How a Nanobody Meets a Helical Face: An Annotated Walk-Through

The surface covered here is a helical face of a rubrerythrin diiron-binding domain-containing protein from an unclassified Candidatus Omnitrophota bacterium. It offers greasy side chains in a shallow patch, ringed by acidic and basic ones, so a binder needs both oily contacts and well-placed charges. The binder is a nanobody, a single antibody domain that reaches its target mainly through three loops, CDR1, CDR2 and CDR3.

All the structures and rankings below were computed, by comparing a prediction model's interface scores; nothing was measured. Whether any of these designs really binds is unknown.

Target sequence: MNILDHAMQIEKEGEQIYREFATASPSEELSTVFNWLADAELRHFELFRSMKDQQFPALEESPLLENVVNVFQKIKENKDHNSFKSNKGDVYKRALSIEEKMAAFYNEKAEESDDANKKEIFKKIALEEKRHQHIIENIINLVNNPEIWIKEGKFREILDFYPL

Starting nanobody sequence: QVQLQESGGGLVQAGGSLRLSCAASGRIYIVFYMGWFRQAPGKEREFVAAVEGFMGDTYNADSVKGRFTISRDNAKNTVSLQMNSLKPEDTAVYYCAADLRDSIREEDFDYWGQGTQVTVSS

Co-folded model of the target and the binder:
Amino acid sequence: MNILDHAMQIEKEGEQIYREFATASPSEELSTVFNWLADAELRHFELFRSMKDQQFPALEESPLLENVVNVFQKIKENKDHNSFKSNKGDVYKRALSIEEKMAAFYNEKAEESDDANKKEIFKKIALEEKRHQHIIENIINLVNNPEIWIKEGKFREILDFYPL
Amino acid sequence: QVQLQESGGGLVQAGGSLRLSCAASGRIYIVFYMGWFRQAPGKEREFVAAVEGFMGDTYNADSVKGRFTISRDNAKNTVSLQMNSLKPEDTAVYYCAADLRDSIREEDFDYWGQGTQVTVSS
């Protein structure tokens, strides 16, 4: 299987997993965030499909991080925090593992690529997967211990994971 | 909340081949590894092979390397074990198992099938 076919398969499976998390989510807010993550993986799939056709569209900056931070801010401002408690944040560790593996895969493929266009795209996608990791870490903390999550208020640090 | 069902066991002559299949249902999107363990009469259950559910990396016990191939089909939520060059010492009950802890150690597998008998005659 060539690298672009493999990347497309990985992204399609990632999208599916996030759709399933959205369906199983304890809240409409988290379901929305999981669907945005799924949409991000679908955009990666479509990008790799375009690359198979020798097309290299610009990978535009997504409002994902700002949108997620706004949802988290709304959750913090609402006083009914017990609705997010589930004691099952470990279920979402699967998503964290997937994002870690995807970031590692794309960094490896960037290092192996002789094509400057492919290398840059792989690097950017790897960085987006790291942004997804931080979103998932925040969700795990929220559902496991919403009172600490609210008190610490560190979810805005997600915005710090833009490239240097 | 993951259900596993094995199939494909049976009697086969030494040197023969057999393909085991494991169908998974339920909350399968939380599974890290699916794999196979086996237990011969009077022995402890031992690891045979596992496959990681996302990237597809495979792991085989040394005793079966080169003879057994594990594979997955995520569209069908199945994991298969192709067993070639079978030996009488491969005779065992084969169990499908699923891991939720990102580890292939037996104690970390949380869900188990009922097992399927494989008998290799000399």

Numbering runs sequentially along each chain as shown. In the starting model, F54 and M55 of CDR2 covered the greasy patch formed by the target's I10, I17, I98, M102 and F105. In CDR1, Y29 lay against the target's E20 and F21, I30 against V91, and F32 against R94 and S97. Acidic E52 and D102 faced the target's basic K101, while the framework's R72 paired with its E13. Each variant below is compared with the parent, meaning the best-ranked design so far.

Variant 1. The mutation was R27Q, in CDR1. It ranked higher than the parent and became the new parent. The binder's R27 had sat close to the target's K88, positive beside positive, whereas Q27 made no steady contact. Relief from that repulsion is a plausible reason, since the arginine had no acidic partner on the target to offset it.

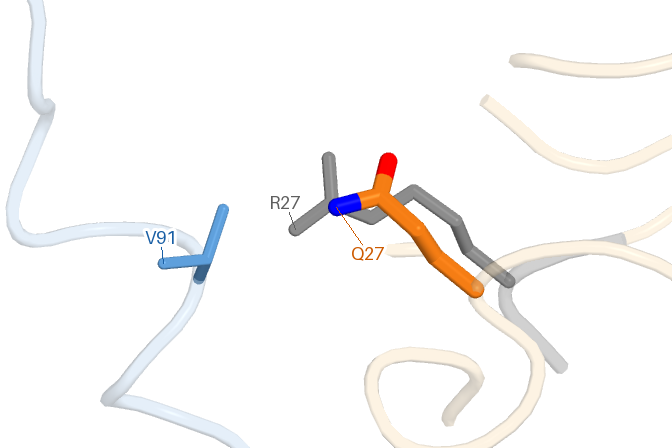
Close-up of R27Q, with the old side chain in gray, the new one in orange and the target's V91 in blue. In every panel, a dashed line is a polar contact in that particular model; the description keeps to bonds found in a majority of the models.

Variant 2. F54L changed the tip of CDR2. This variant ranked far lower, and the parent stayed. F54 had rested on the target's I10, E13, I17, I98 and M102; with leucine, the model gave no trustworthy placement, so no new contacts can be read. Leucine is smaller and lacks the aromatic ring, so it may have filled the patch less well.

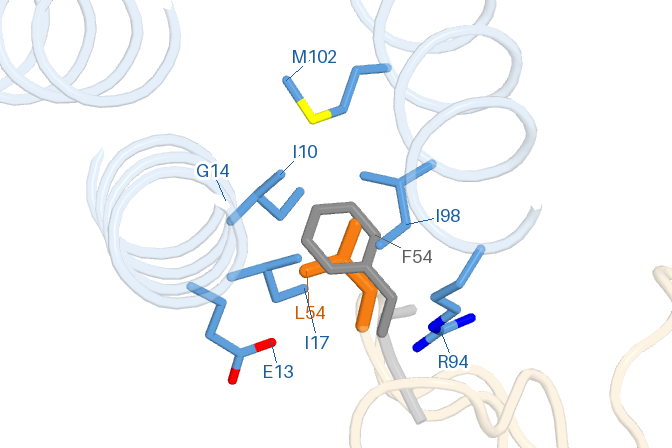
Close-up of F54L, with the target's I10, E13, G14, I17, R94, I98 and M102.

Variant 3. Two neighboring CDR2 mutations, G53I and F54L, were made together. The pair ranked higher and became the parent. L54 kept F54's contacts with the target's I10, E13, I98 and M102 but lost I17, while I53 came only loosely near E13 and R94. Elsewhere, I30 gained contact with D90, M55 gained a backbone hydrogen bond to H6, and E52 lost its salt bridge with R94. As F54L alone had fared badly in the same parent, I53 apparently made leucine workable, perhaps by adding greasy bulk beside it.

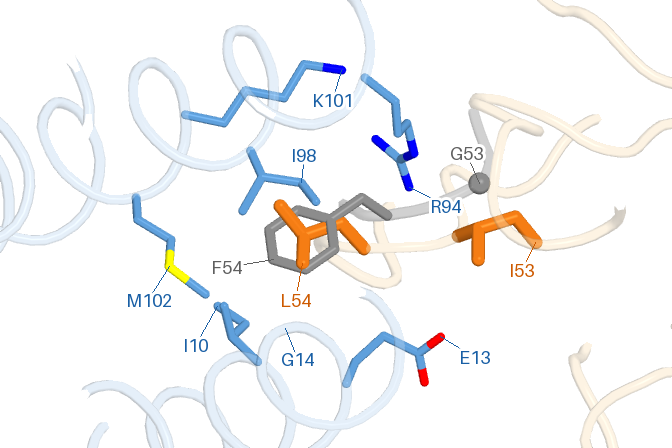
Close-up of F54L and G53I, with the target's I10, E13, G14, R94, I98, K101 and M102.

Variant 4. D102E lengthened an acidic side chain in CDR3. It ranked far lower than the parent, which was kept. Yet E102 still hydrogen-bonded to the target's S97 and held the salt bridge with K101, even lying along that lysine. Contacts were lost elsewhere, between F32 and K93 and between L54 and M102, but these modest changes do not explain so large a drop.

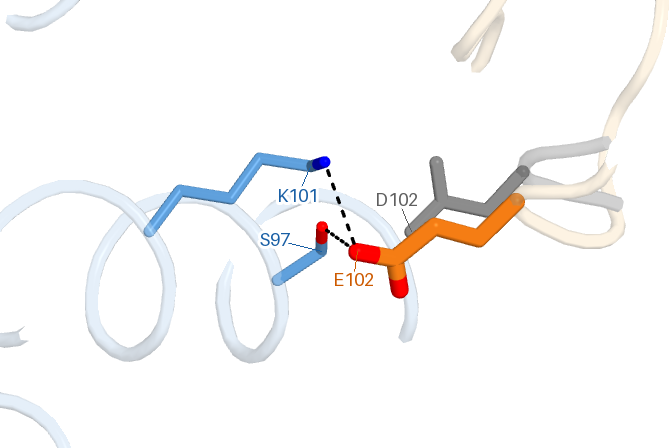
Close-up of D102E, with the target's S97 and K101.

Variant 5. Four mutations came together: I30N and F32T in CDR1, M55V and D57Q in CDR2. The set ranked far lower and was dropped. In the parent, I30 lay on the target's D90 and V91, F32 on K93, R94 and S97, and M55 on I10, K101 and F105, with a backbone bond to H6; D57 was only loosely near H6. The variant had no reliable pose. Swapping greasy side chains for polar ones at 30 and 32 may have hurt, but the four effects cannot be separated.

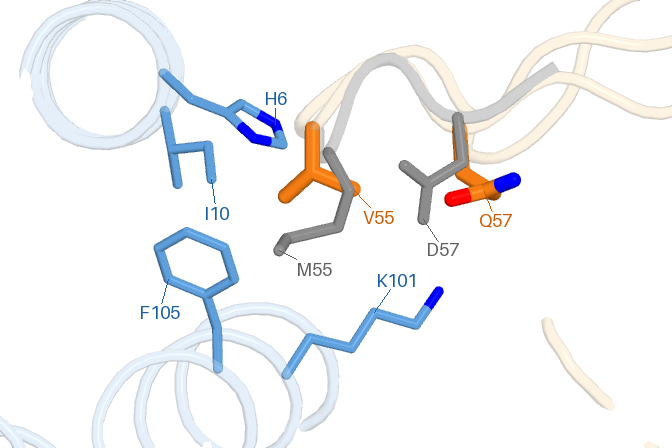
Close-up of M55V and D57Q, laid onto the earlier design's pose, with the target's H6, I10, K101 and F105.

Variant 6. I30T was made alone, in CDR1. It ranked far lower, leaving the parent in place. The isoleucine had covered the target's D90 and V91, and the model could not place the threonine variant with confidence. Threonine is smaller and more polar, so it is probably a weaker partner for V91. Here the drop belongs to position 30 alone.

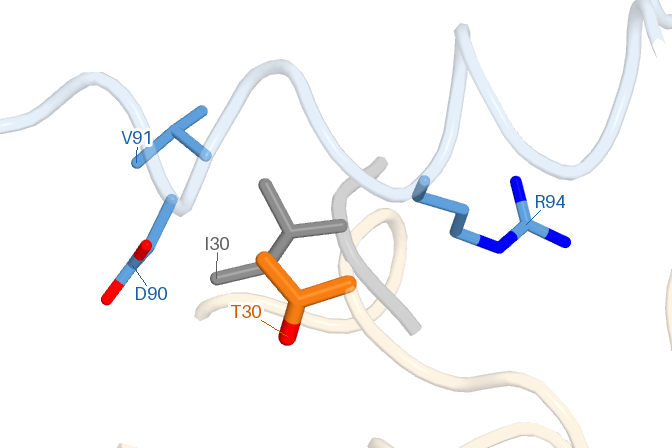
Close-up of I30T, with the target's D90, V91 and R94.

Variant 7. This variant combined Y29A and F32L in CDR1 with L54I and D57N in CDR2. It ranked far lower, so the parent was unchanged. Y29 had lain on the target's E20, F21 and A24, F32 on K93, R94 and S97, and L54 on I10, E13, I98 and M102, with D57 at the edge near H6. No dependable pose replaced these contacts. The loss of two aromatic rings may have contributed, though no single mutation can be blamed.

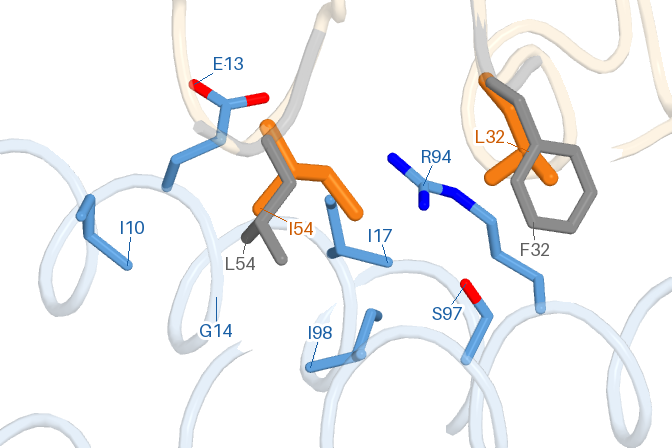
Close-up of L54I and F32L, laid onto the earlier design's pose, with the target's I10, E13, G14, I17, R94, S97 and I98.

Variant 8. D57G removed a whole side chain from CDR2. It ranked level with the parent, which was retained. D57 had only grazed the target's H6, and G57 touched nothing steadily; L54 also lost its contact with M102. The likely reading is that the aspartate's charge was doing little here.

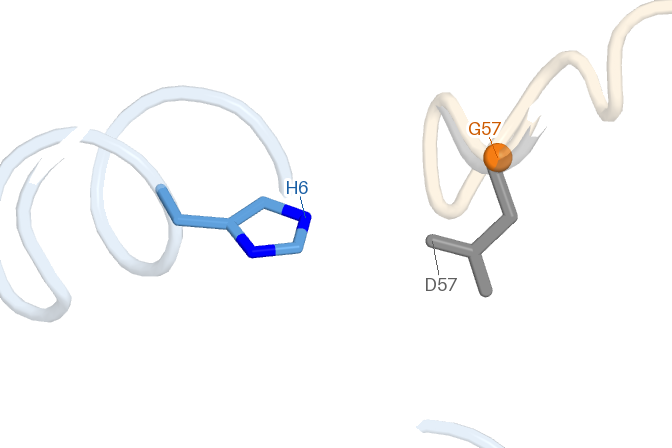
Close-up of D57G, with the target's H6.

Variant 9. V31I in CDR1 was paired with D57N in CDR2. The pair ranked lower, and the parent stayed. I31 kept the backbone hydrogen bond to the target's R94, and N57 lost the loose approach to H6. Farther off, E52 no longer lay against K101, nor L54 against M102. Since D57G had been neutral, the larger side chain at 31 is a suspect, but no variant tested it alone.

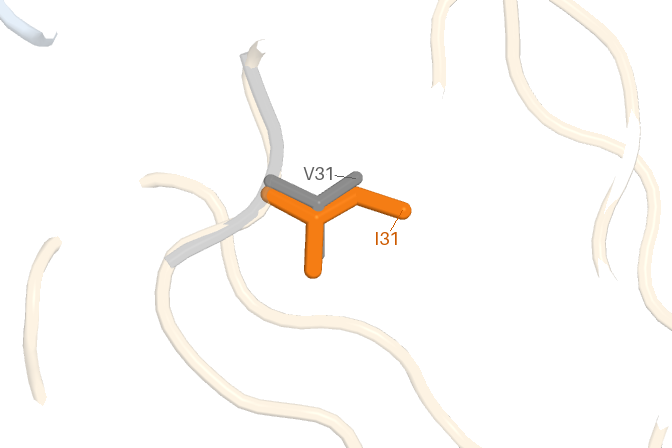
Close-up of V31I, where no target residue is close enough to be drawn.

Variant 10. Two CDR3 mutations, L100W and R101K, were made together. They ranked far lower, and the parent was kept. L100 had been loosely near the target's D90 and K93, and R101 near K93, so little contact was at stake. The model found no convincing pose for the variant. Tryptophan is much bulkier than leucine and may not have fitted, whereas R101K at least preserved the positive charge.

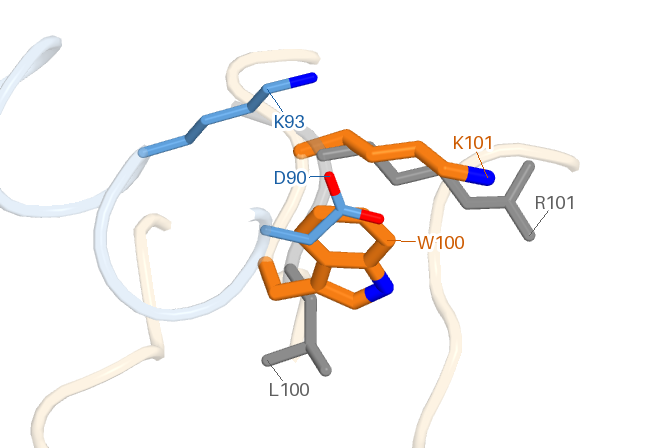
Close-up of L100W and R101K, with the target's D90 and K93.

Variant 11. L54F in CDR2 joined L100V, R101G and D102Y in CDR3. The variant ranked far lower and was not carried forward. Before the change, L54 covered the target's I10, E13, I98 and M102, D102 bonded to S97 and paired with K101, and L100 and R101 sat loosely by K93. Afterward no pose could be trusted. Tyrosine carries no negative charge to pair with K101, which may be part of the trouble, but the four mutations remain tangled.

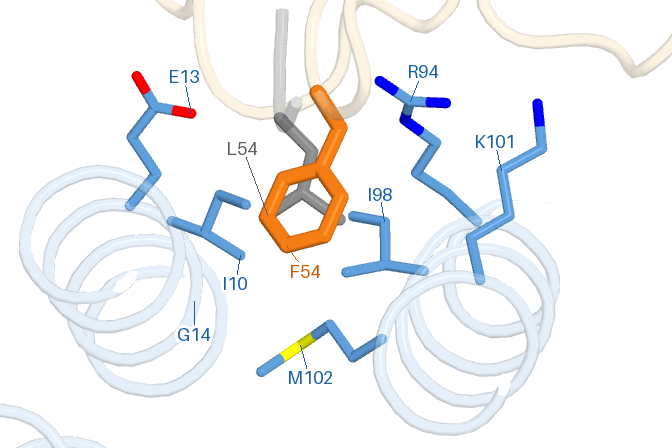
Close-up of L54F, with the target's I10, E13, G14, R94, I98, K101 and M102.

Variant 12. Four mutations were combined: I28T and F32Y in CDR1, E52D in CDR2 and D102E in CDR3. Together they ranked higher and became the parent. Y32 still lay on the target's R94 and S97, and its side chain now hydrogen-bonded to the backbone of K93 and R94. D52 kept the salt bridge with K101, E102 kept the bond to S97 but not its pairing with K101, and T28 came loosely near E20. L54 lost contact with M102. Tyrosine keeps the aromatic ring and adds a polar hydroxyl, a likely help, but the credit is shared. D102E, poor by itself earlier, was accepted in this company.

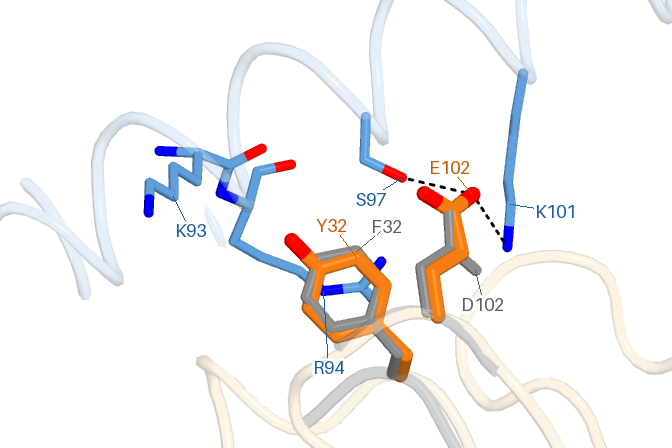
Close-up of F32Y and D102E, with the target's K93, R94, S97 and K101.

Variant 13. Q27R in CDR1 came with D99S in CDR3. The pair ranked higher and became the parent. Q27 had only brushed the target's K88; R27 was again near that like-charged lysine, but this time it also formed a salt bridge with D90. Position 99 had no steady contact before or after. The new pairing of opposite charges probably outweighed the repulsion, though a contribution from D99S cannot be excluded.

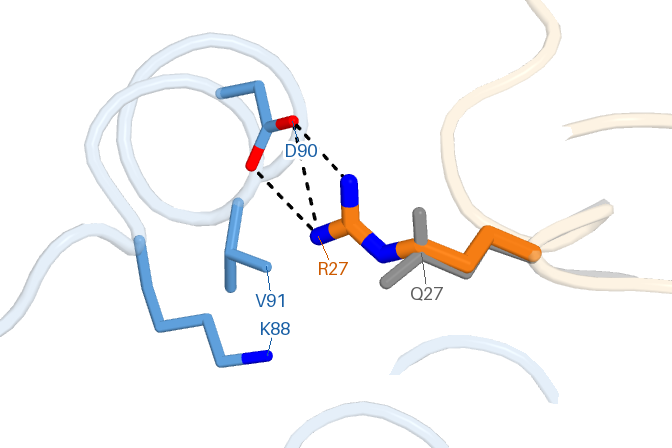
Close-up of Q27R, with the target's K88, D90 and V91.

Variant 14. Y29E and V31G both altered CDR1. The variant ranked far lower, and the parent remained. Y29 had rested on the target's E20 and F21, while V31 supplied a backbone hydrogen bond to R94. The model offered no reliable replacement pose. Glutamate would bring a negative charge toward the target's own E20 and give up the aromatic ring, a plausible cause, but V31G may also have mattered.

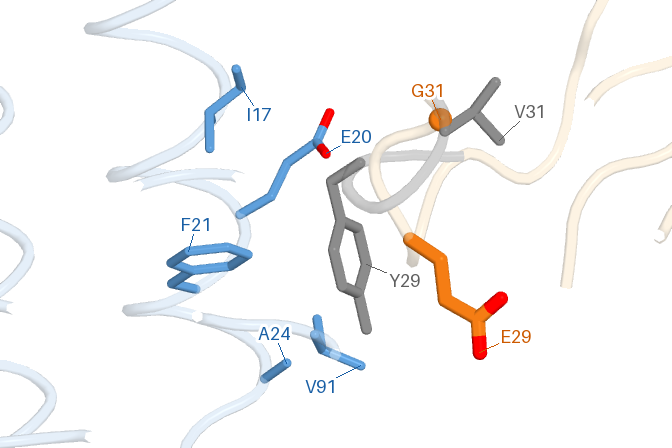
Close-up of Y29E and V31G, with the target's I17, E20, F21, A24 and V91.

Variant 15. M55Q was a single mutation in CDR2. It ranked far lower than the parent, which was kept. M55 had covered the target's I10, K101 and F105 and made a backbone hydrogen bond to H6; with glutamine, the pose was too uncertain to read. A polar side chain is probably a poor match for I10 and F105. This drop can be assigned to position 55.

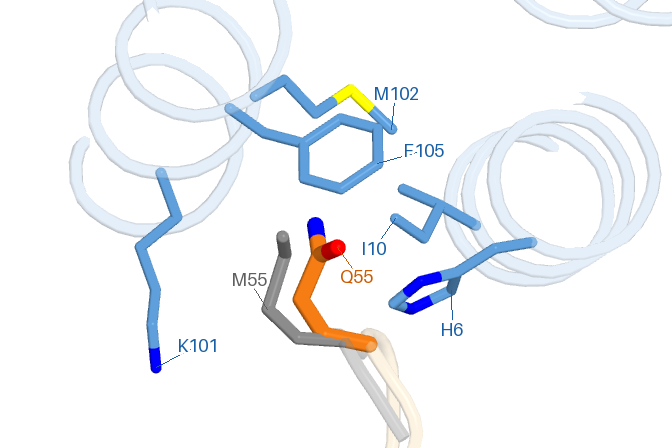
Close-up of M55Q, laid onto the earlier design's pose, with the target's H6, I10, K101, M102 and F105.

Variant 16. Y33V in CDR1 was combined with I53V, G56P and D57G in CDR2. The set ranked far lower, and the parent stood. V33 lost a loose approach to the target's K101, V53 stayed loosely near E13 and R94, and G57 lost its slight contact with H6. P56 gained contact with H6 and I10, and N74 with E13, but M55 lost its backbone bond to H6. These mixed changes do not clearly explain the size of the drop.

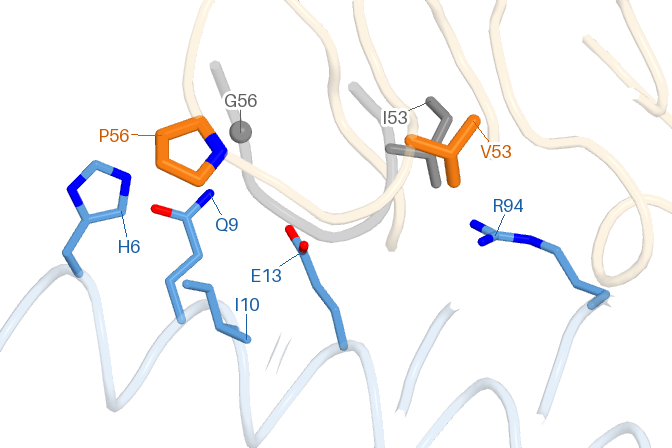
Close-up of G56P and I53V, with the target's H6, Q9, I10, E13 and R94.

The best design overall was the one from variant 13, which ranked far higher than the starting nanobody.

Final nanobody sequence: QVQLQESGGGLVQAGGSLRLSCAASGRTYIVYYMGWFRQAPGKEREFVAAVDILMGDTYNADSVKGRFTISRDNAKNTVSLQMNSLKPEDTAVYYCAASLRESIREEDFDYWGQGTQVTVSS

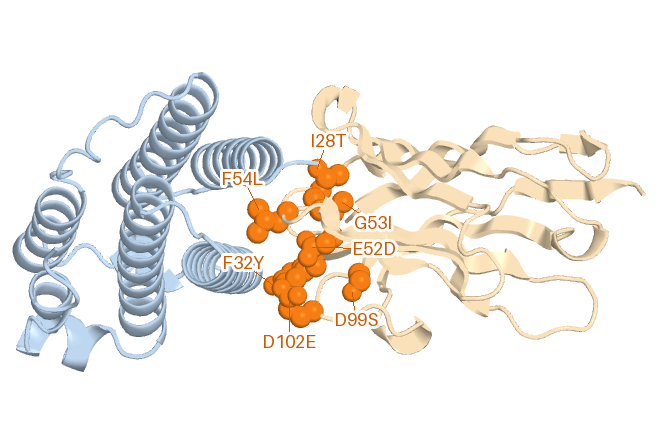
The whole final complex, with the target in pale blue, the binder in pale orange and the side chains that differ from the start as orange spheres.

What does this target want from a binder? The predictions favor a greasy CDR2 tip over I10, I98, M102 and F105. M55 should stay: glutamine alone ranked far lower, and valine did so within a group. Leucine at 54 worked with isoleucine at 53, but not beside glycine, so the two positions are best chosen together.

In CDR1, the predictions favor isoleucine at 30 against V91, with threonine clearly disfavored. An aromatic residue suits 29, near E20 and F21, and 32, near R94 and S97; replacements without a ring ranked far lower, though always in groups. Valine at 31 contributes through its backbone, and its replacements were never tested alone.

Charge should match the partner. An acid at 52 suits K101, and one at 102 suits S97 and K101, but whether aspartate or glutamate is better at 102 depended on the accompanying mutations. Arginine at 27 looks useful when it reaches D90, and less so when it meets only K88. R72 paired with E13 from start to finish and was never changed.

Position 57 tolerated glycine when changed alone. The CDR3 changes at 100 and 101 appeared only in low-ranking groups, so caution is wiser than a rule. Above all, the predictions advise against putting polar side chains at 30 or 55, where the target's surface is greasy.